Side-chain preferences of an antibody against a gp53-like tail fiber domain

The surface covered by the antibody consisted of several strands and their adjoining loops, rich in threonine and interspersed with aromatic and charged side chains. It belonged to a putative tail fiber protein gp53-like C-terminal domain-containing protein from Fusobacterium mortiferum. All structures and binding effects described here were predicted rather than measured.

The target sequence was: MDNLIRINSDINTNILIKTGIFNSKVASGEENTIFFETPFPYKCIAVLVVDSGTSGVAITSWKIHATPTRTSFRAYYTNVQGNASSPYLTYLAIGY

The starting antibody Fv was: VH: QVQLVQSGGEVKKPGASVKVSCKASGYPIEEGDISWVRQAPGQGLEWMGWIDPGDGETKYAQKVQGRVSMTIDTHTSTANMELRSLRSDDTAVYYCAKLKFYGYGYEGGYFMDVWGQGTTVTVSS VL: DVVMTQSPLSLPVTLGQPASISCRSSQSLLIGGGVNILSWFQQRPGQSPRRLIYKASIRDSGVPDRFSGSGSGTDFTLKISRVEAEDVGVYYCMQGLQEPLTFGGGTKVEIK

Modelled complex:
């Protein structure tokens, strides 16, 4: 699924895409703050996340909490099947 | 260690404004919302509102709506609360508190895990 | 708004005896996973509030084990198994599930 991002920018605005993998070290339901490797210059528009956790042992659902910042976003997981101890998420963030 | 350190007490006249600051240390201030709570002399705790460090979104208690402004400066790790058009019944100790969110699916709520030391504001003629 | 009702308002106790404080909410505070969005705070004379219990029953770090919380949904209890002199103060419950966040009216614990 691509081409869903409509870039409506002035000639002086660059759209940036940042990706990463995060390993949670807190219990399910507890909030994680996930920092971008480098901040967006101006604003983070959106963050999408997916469970990229361990195969076959536990299945999690991740939800973003609050509005992303230039530097970070906040998220927590809920166990759907099994009990994850240190699940992973993969994120895609878009901003400028 | 996580701390919230507030500005010093103030004496104000009715009609004036007061600004109380709350400096966070031991954690990045963007990791949680800041809530403000006040306590009139001999009374219970009254929630005044909160601010989201992400987009500066605020929610204010109805009793102070229109007279209060809350801000966060992430560079100085400082939250501020300004209360305008002071009245004698605004005399209280004002606290900042760190919110911590807990979620399950699409449900969730807040806990207050760290409190500032309090700032006494006295409004007298 | 969610109304939080505490009882009693004043609780004189004898040192070494148990104390029990009730908190009732006008709406359920239970969410999925069996978690209640309910906290208990202690305010000693002249001090800021200190969290004792969160999620209705989990004791905060550094809180003595004589404090315990129980209950679910709308009815909650804070217990002190053996009251000590340092336990004098006002105790508040708080719900964090719905805005505005609301507190109980407080229970003043004092030594008789």
């Amino acid at each position: 699924m691509d081409n869903l991002i409509r870039i409506n920018s002035d000639i002086n605005t660059n759209i940036l895409i940042k990706t990463g993998i995060f390993n949670s070290k807190v219990a399910s339901g507890e909030e994680n703050t996930i920092f971008f490797e480098t901040p967006f210059p101006y604003k983070c528009i959106a963050v999408l996340v997916v469970d990229s956790g361990t195969s076959g042992v536990a299945i999690t659902s991740w939800k973003i909490h609050a509005t992303p910042t230039r530097t970070s976003f906040r998220a927590y997981y809920t166990n759907v099947q099994g009990n994850a101890s240190s699940p992973y998420l993969t994120y895609l963030a878009i901003g400028y | 260690q996580v701390q919230l350190v507030q500005s010093g007490g103030e004496v104000k006249k009715p009609g004036a404004s007061v600004k109380v600051s709350c400096k966070a240390s031991g954690y990045p201030i963007e990791e949680g919302d800041i809530s403000w709570v006040r306590q009139a002399p001999g009374q219970g705790l009254e929630w005044m509102g909160w601010i989201d460090p992400g987009d500066g979104e605020t929610k204010y208690a109805q009793k102070v709506q229109g007279r209060v402004s809350m801000t966060i400066d992430t560079h100085t790790s400082t939250a501020n609360m300004e209360l305008r058009s002071l009245r004698s019944d605004d005399t209280a100790v004002y606290y900042c508190a760190k919110l911590k969110f807990y979620g399950y699916g699409y449900e969730g709520g807040y806990f207050m895990d760290v409190w500032g030391q309090g700032t006494t504001v006295t409004v007298s003629s | 708004d969610v109304v939080m009702t505490q009882s009693p308002l004043s609780l004189p106790v004898t040192l070494g005896q148990p104390a029990s404080i009730s908190c009732r909410s006008s709406q359920s505070l239970l969410i999925g996973g069996g978690v209640n969005i309910l906290s208990w705070f202690q305010q000693r004379p002249g001090q800021s509030p200190r969290r004792l219990i969160y999620k209705a029953s989990i004791r905060d770090s550094g809180v003595p084990d004589r404090f315990s919380g129980s209950g679910s949904g709308t009815d909650f209890t804070l217990k002190i198994s053996r009251v000590e002199a340092e336990d004098v103060g006002v105790y508040y419950c708080m719900q964090g599930l719905q805005e505005p966040l609301t507190f109980g009216g407080g229970t003043k614990v004092e030594i008789k």

Residues are numbered sequentially along each chain, and antibody residues are marked heavy or light. Initially, CDR-H1 lay against target T33, F35, T71 and R74, and CDR-H2 met target T67 and R74. CDR-H3 spanned target G29, E30, K63, H65, Y76 and T78, while light K55 formed a salt bridge with target E30. Each step was made on, and compared with, the parent sequence, meaning the best design up to that point.

Taken on its own, heavy G105L, the first step, was predicted to favor binding. The glycine in CDR-H3 had hydrogen-bonded through its backbone to target Y76 and T78. Leucine kept these bonds and added packing against target T78, which probably accounted for the gain. This variant became the parent sequence.

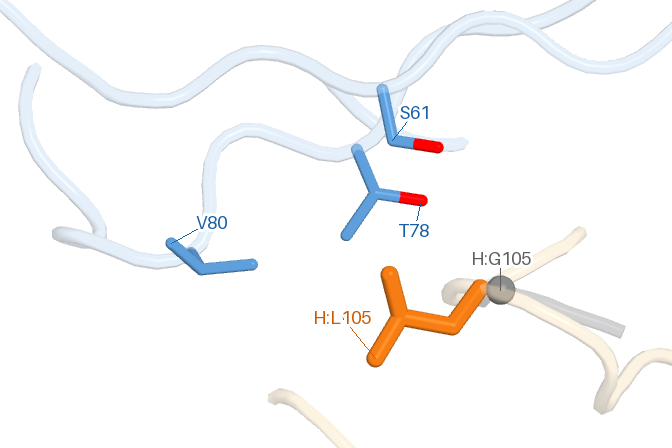
Heavy G105L is shown with the old residue in gray, the new side chain in orange, and target S61, T78 and V80 in blue. These views use one predicted model apiece and draw its polar contacts as dashes; a bond that most other predictions lack is treated as absent in the text.

The heavy P28I+G32S+Y106D change helped predicted binding and was carried forward. In CDR-H1, isoleucine rested on target F35 as proline had, and serine, like glycine, only grazed target R74. In CDR-H3, aspartate remained marginal to target Y76 and brushed K63, whose positive charge may have suited it. Heavy E30 lost its hydrogen bond to target T71. The contacts did not clearly explain the gain, and no single edit could be credited.

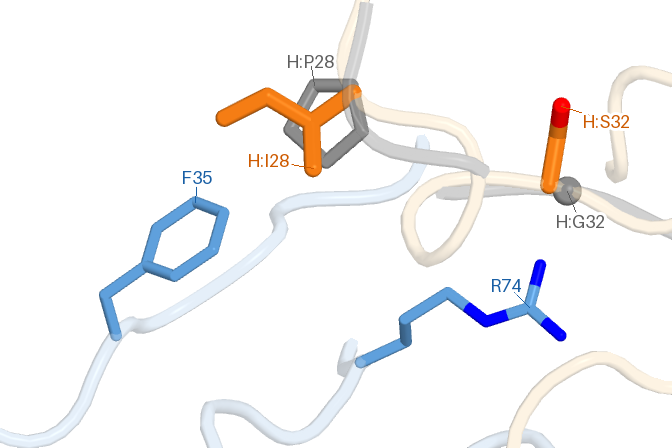
Heavy P28I+G32S is shown with target F35 and R74.

Predicted affinity was compromised by heavy D52W+Y104L+L105F, which was discarded. The CDR-H2 aspartate had hydrogen-bonded to target T67 and formed a salt bridge with R74, whereas tryptophan made only glancing contact. Leucine at heavy 104 gave up the tyrosine's packing on target T78, although the adjacent phenylalanine lay against target T78 and V80. The lost polar bonds were a plausible cause, but were not tested separately.

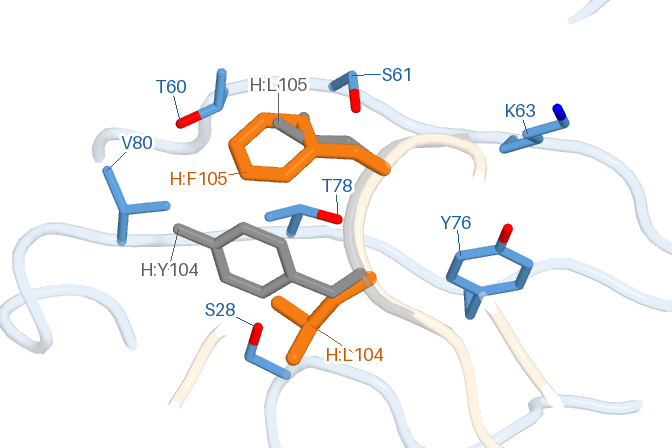
Heavy Y104L+L105F is shown with target residues including Y76, T78 and V80.

The modelled effect of heavy G54F on binding was detrimental, so glycine stayed. It had skimmed the target loop from T67 to T69, and phenylalanine pressed against that loop as well as target F73 and R74. Heavy E30 meanwhile lost its packing on target T69. Despite the added contact, the ring may have crowded this part of CDR-H2.

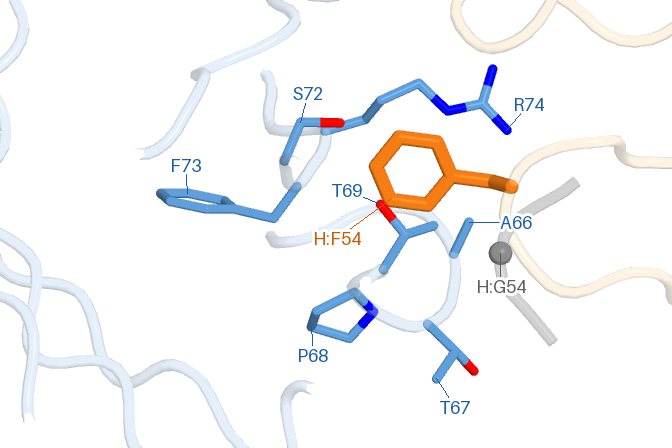
Heavy G54F is shown with target residues including T67, P68, T69, F73 and R74.

By itself, heavy K100R appeared binding-neutral in the prediction and was not kept. The CDR-H3 lysine had scarcely reached target E30, while arginine formed a salt bridge with it. Exposed charges must shed water to pair, which may have cancelled the benefit.

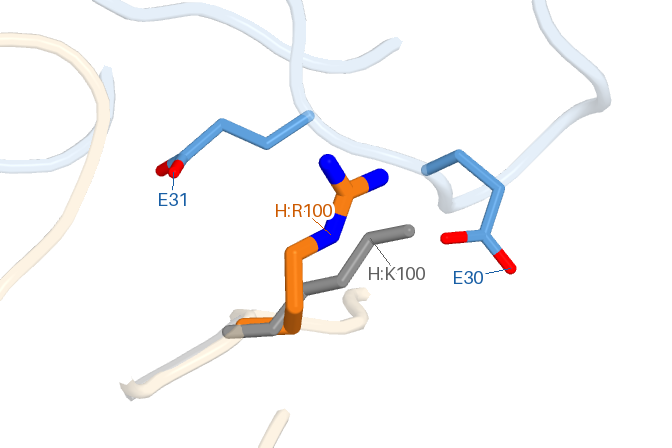
Heavy K100R is shown with target E30 and E31.

The heavy G103E change hurt predicted binding severely and was rejected. Glutamate preserved the glycine's backbone hydrogen bond with target G29 and both bonded to and leaned on target Y76, while heavy D106 gained a salt bridge with target K63. However, heavy L105 lost its backbone bond to target Y76, and heavy Y110 lost its bond and packing with target H65. Accommodating the side chain seemed to disturb the rest of CDR-H3.

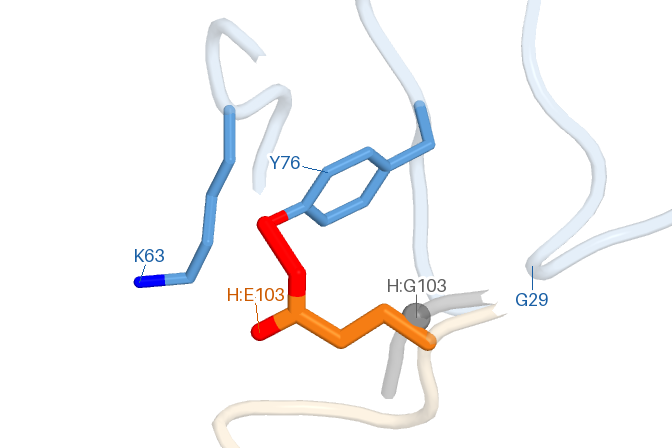
Heavy G103E is shown with target G29, K63 and Y76.

Computed affinity improved with heavy D52E, which entered the parent sequence. Glutamate retained the hydrogen bonds to the backbone and side chain of target T67 and added packing on A66, but gave up the salt bridge with target R74. Heavy D55 exchanged its hydrogen bond to target T67 for a salt bridge with target K43, and heavy E31 lost a backbone bond to target R74. The longer acid may have seated CDR-H2 more comfortably.

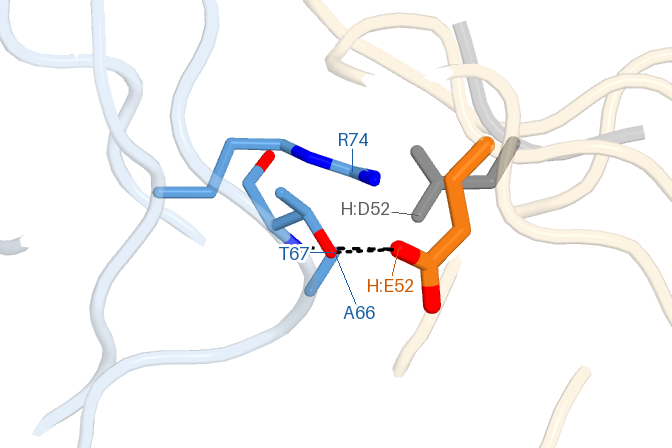
Heavy D52E is shown with target A66, T67 and R74.

The predicted effect of heavy E31Q+G54L+F101N on binding was strongly detrimental, and none of these edits was kept. Glutamine still lay on target T33 and gained a backbone bond to R74, and leucine settled against target T69. Asparagine offered only a hydrogen bond to target E31, where phenylalanine had packed against target E31, H65 and Y76. Losing the ring was a likely cause, although bulk at heavy 54 may have contributed.

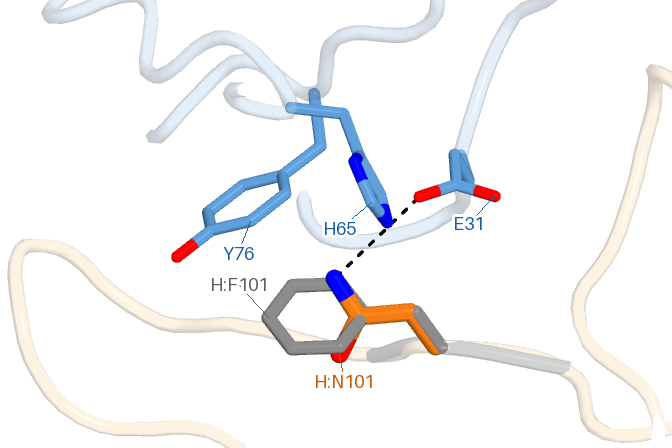
Heavy F101N is shown with target E31, H65 and Y76.

Taken alone, heavy D55Q was predicted to be binding-neutral, and aspartate remained. Glutamine replaced the salt bridge to target K43 with packing, and made hydrogen bonds to target T67 and the backbone of C44. These neutral contacts apparently made up for the lost charge pair.

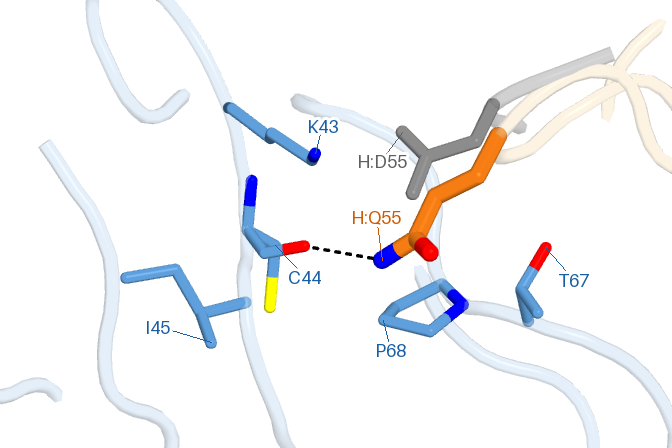
Heavy D55Q is shown with target residues including K43, C44 and T67.

The heavy D33Y+F101L+L105K change greatly hurt expected binding and was dropped. In the parent sequence, heavy D33 paired with target R74, heavy F101 lay against target E31, H65 and Y76, and heavy L105 covered target T60 and T78. The variant could not be placed reliably on the target, so its contacts were unknown and the damage could not be apportioned.

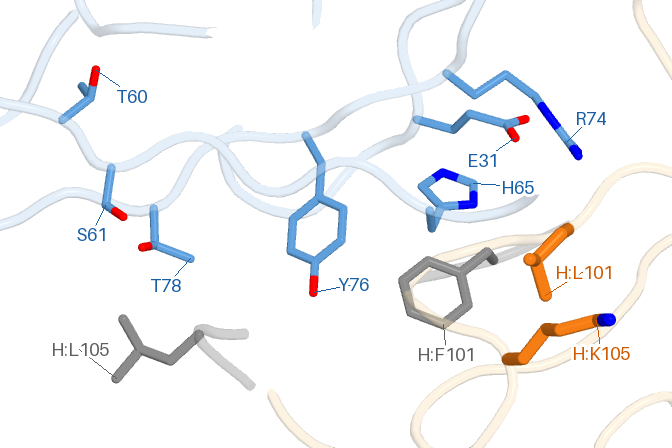
Heavy F101L+L105K is shown with target residues including E31, T60, H65, Y76 and T78.

Modelled affinity was compromised by heavy P53E+E57I+L105S, leaving the parent sequence in place. Both CDR-H2 positions stayed at the fringe of the interface. Serine kept the backbone bonds of heavy 105 but lost the packing on target T60 and T78. Heavy E30 also stopped packing on target T69, and the salt bridge from heavy D55 to target K43 broke, so the cost may have been spread across the loops.

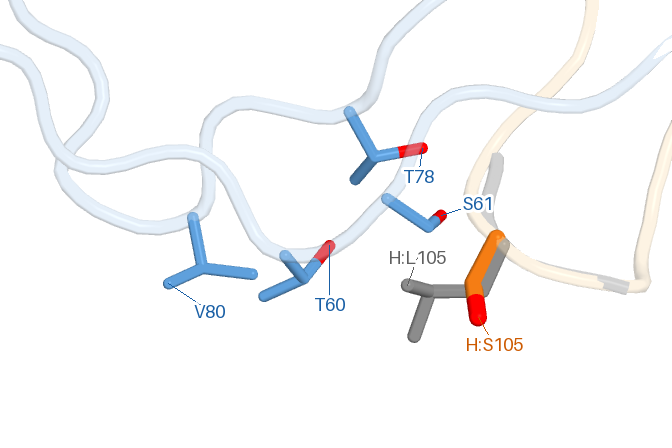
Heavy L105S is shown with target T60, S61, T78 and V80.

The computed effect of heavy G54Y+F101L+G103P on binding was highly detrimental, and the variant was set aside. No dependable model of its complex emerged. The edits put bulk beside the target T67 loop, removed the ring that met target H65 and Y76, and constrained the backbone that bonded to target G29. Any of these could have mattered.

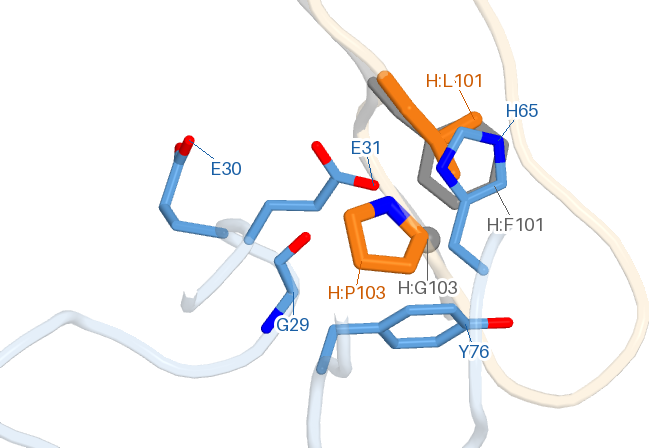
Heavy F101L+G103P is shown laid onto the pose of the parent sequence, with target G29, E30, E31, H65 and Y76.

In isolation, heavy E57D appeared neutral for predicted binding and was not adopted. The glutamate had only brushed target T67. Aspartate hydrogen-bonded to it, but heavy E52 lost its own bond to that side chain, suggesting that one partner had simply replaced another.

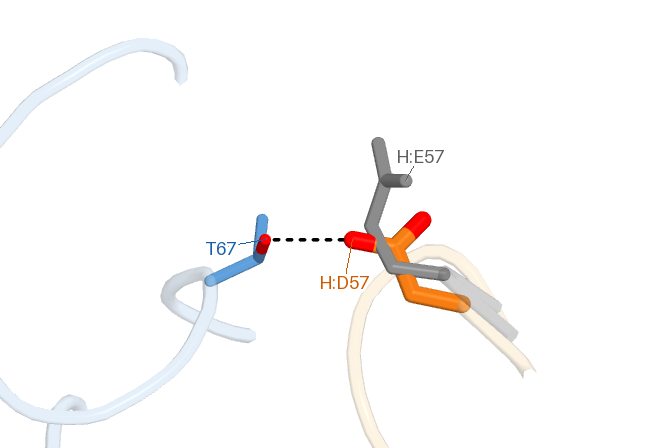
Heavy E57D is shown with target T67.

The heavy S32Y+E57Y+L105P change sharply hurt modelled binding and was discarded. Neither tyrosine found substantial contact. Proline, which has no amide hydrogen, lost the backbone bonds to target Y76 and T78, though it still touched T78 and gained a backbone bond to target K63. Heavy E52 lost a hydrogen bond to target T67, and heavy D55 its salt bridge with target K43. Both CDR-H2 and CDR-H3 thus seemed disturbed.

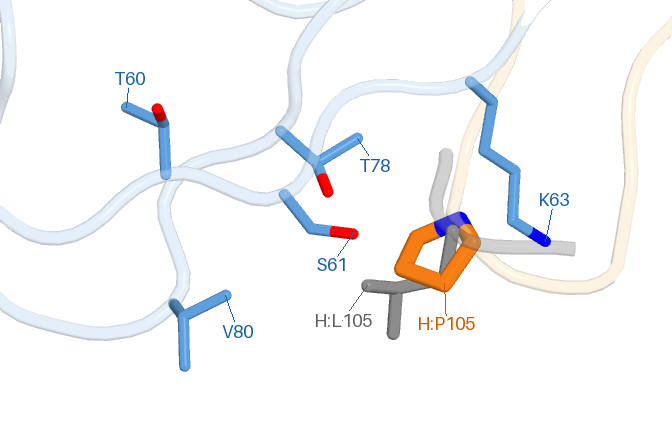
Heavy L105P is shown with target residues including T60, K63 and T78.

Predicted affinity fell with heavy Y102K, so tyrosine was retained. Its ring had lain across target G29 and E30. Lysine still covered target G29, and added a salt bridge with E30 and a hydrogen bond to the backbone of S28. This target loop seemed better served by a broad ring than by a flexible, charged side chain.

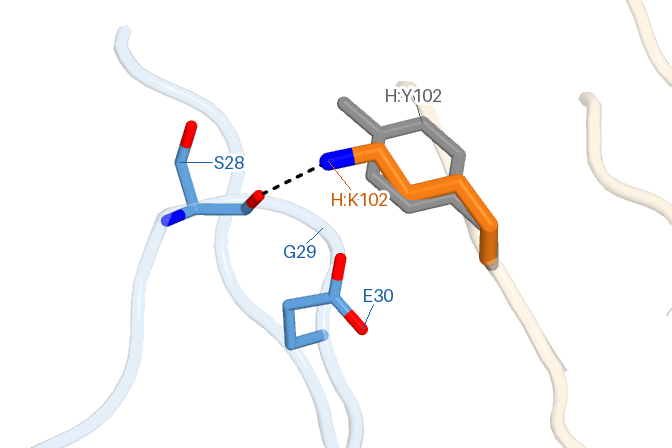
Heavy Y102K is shown with target S28, G29 and E30.

The expected effect of heavy L105G + heavy G108E + light V35I on binding was neutral, and the parent sequence stood. Glycine kept the backbone bonds to target Y76 and T78 without the leucine's packing. The new glutamate came just within reach of target H65 and Y76, and light 35 still made no stable target contact. Since leucine had earlier outperformed glycine, the accompanying edits may have compensated, or leucine may have mattered less in this background.

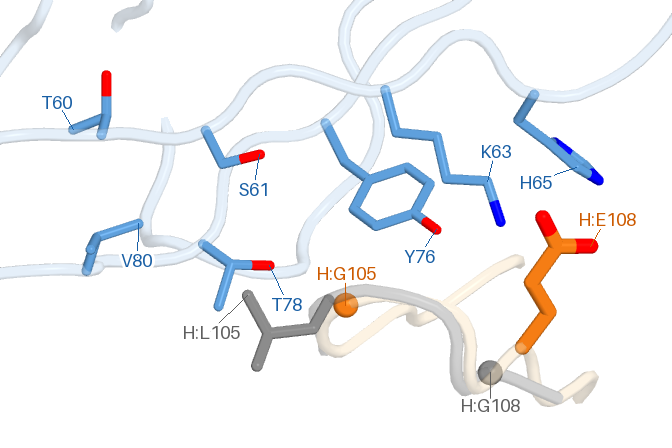
Heavy L105G+G108E is shown with target residues including T60, H65, Y76 and T78.

On its own, heavy Y104R was predicted to disfavor binding and was not kept. Arginine packed against target T78 just as tyrosine had, so the contacts did not explain the loss. A rigid ring may fit the threonine better than a flexible cation does.

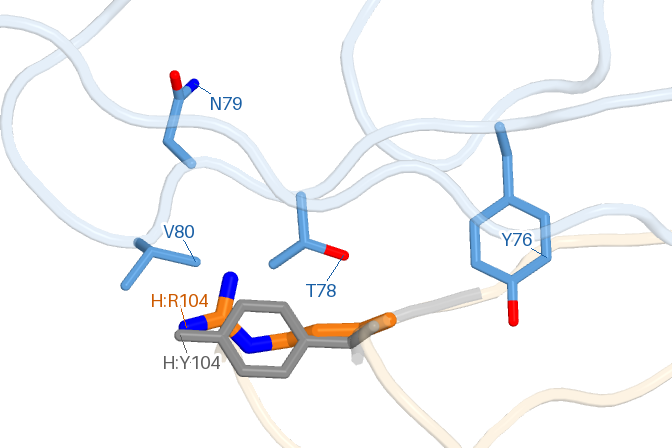
Heavy Y104R is shown with target Y76, T78, N79 and V80.

The heavy I28W change was neutral for computed binding, and isoleucine stayed. Both side chains rested on target F35, suggesting that a modest hydrophobic group already took what this patch offered.

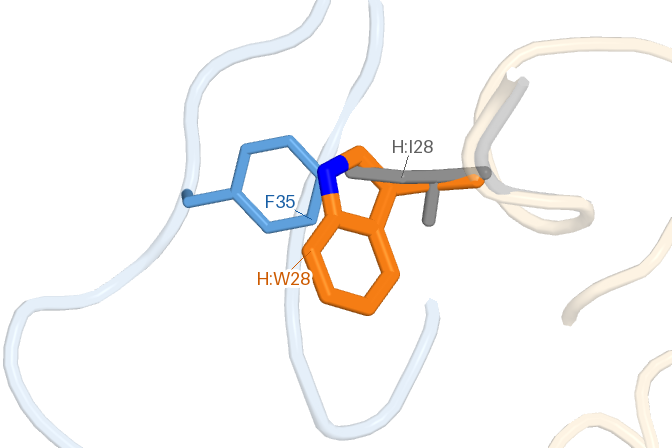
Heavy I28W is shown with target F35.

The best design overall carried heavy P28I+G32S+D52E+G105L+Y106D and was predicted to bind far better than the starting antibody. Its interface was modelled with confidence, and the hydrogen bond from heavy E30 to target T71 was present again.

Its sequence was: VH: QVQLVQSGGEVKKPGASVKVSCKASGYIIEESDISWVRQAPGQGLEWMGWIEPGDGETKYAQKVQGRVSMTIDTHTSTANMELRSLRSDDTAVYYCAKLKFYGYLDEGGYFMDVWGQGTTVTVSS VL: DVVMTQSPLSLPVTLGQPASISCRSSQSLLIGGGVNILSWFQQRPGQSPRRLIYKASIRDSGVPDRFSGSGSGTDFTLKISRVEAEDVGVYYCMQGLQEPLTFGGGTKVEIK

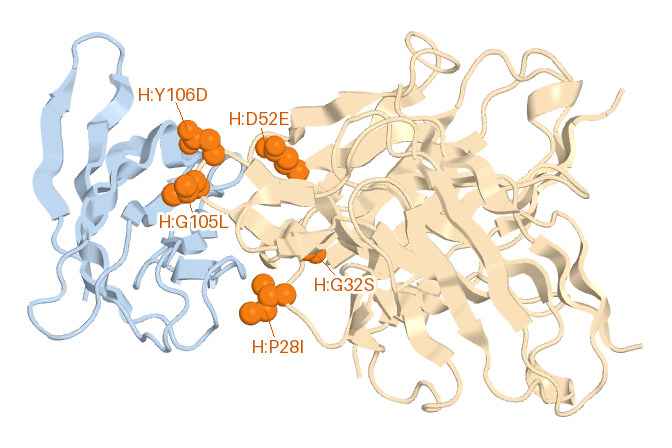
The whole final complex is shown with the target in pale blue, the antibody in pale orange, and the side chains that differ from the start as orange spheres.

Overall, the predictions favored an interface carried by the heavy chain. In CDR-H3, they favored aromatic rings at heavy 102, over target G29 and E30, and at heavy 104, on target T78. Phenylalanine at heavy 101 probably belonged with them, although it was only replaced alongside other edits. Glycine suited heavy 103, and heavy 105 was best served by a backbone able to bond to target Y76 and T78, with leucine adding useful packing in at least one background. In CDR-H2, glutamate was preferred at heavy 52, against target A66 and T67, and glycine at heavy 54.

The best design also kept heavy D33 paired with target R74, heavy Y110 with target H65, and light K55 with target E30, though none was tested alone. Heavy 28 accepted either isoleucine or tryptophan on target F35, and heavy 55 and 57 tolerated similar polar residues. The predictions argued against bulk at heavy 54 or 103, against exchanging the tyrosines at heavy 102 and 104 for positive charges, and, less directly, against proline at heavy 103 or 105. They gave no reason to pursue a new salt bridge at the expense of the aromatic packing and backbone bonds of CDR-H3.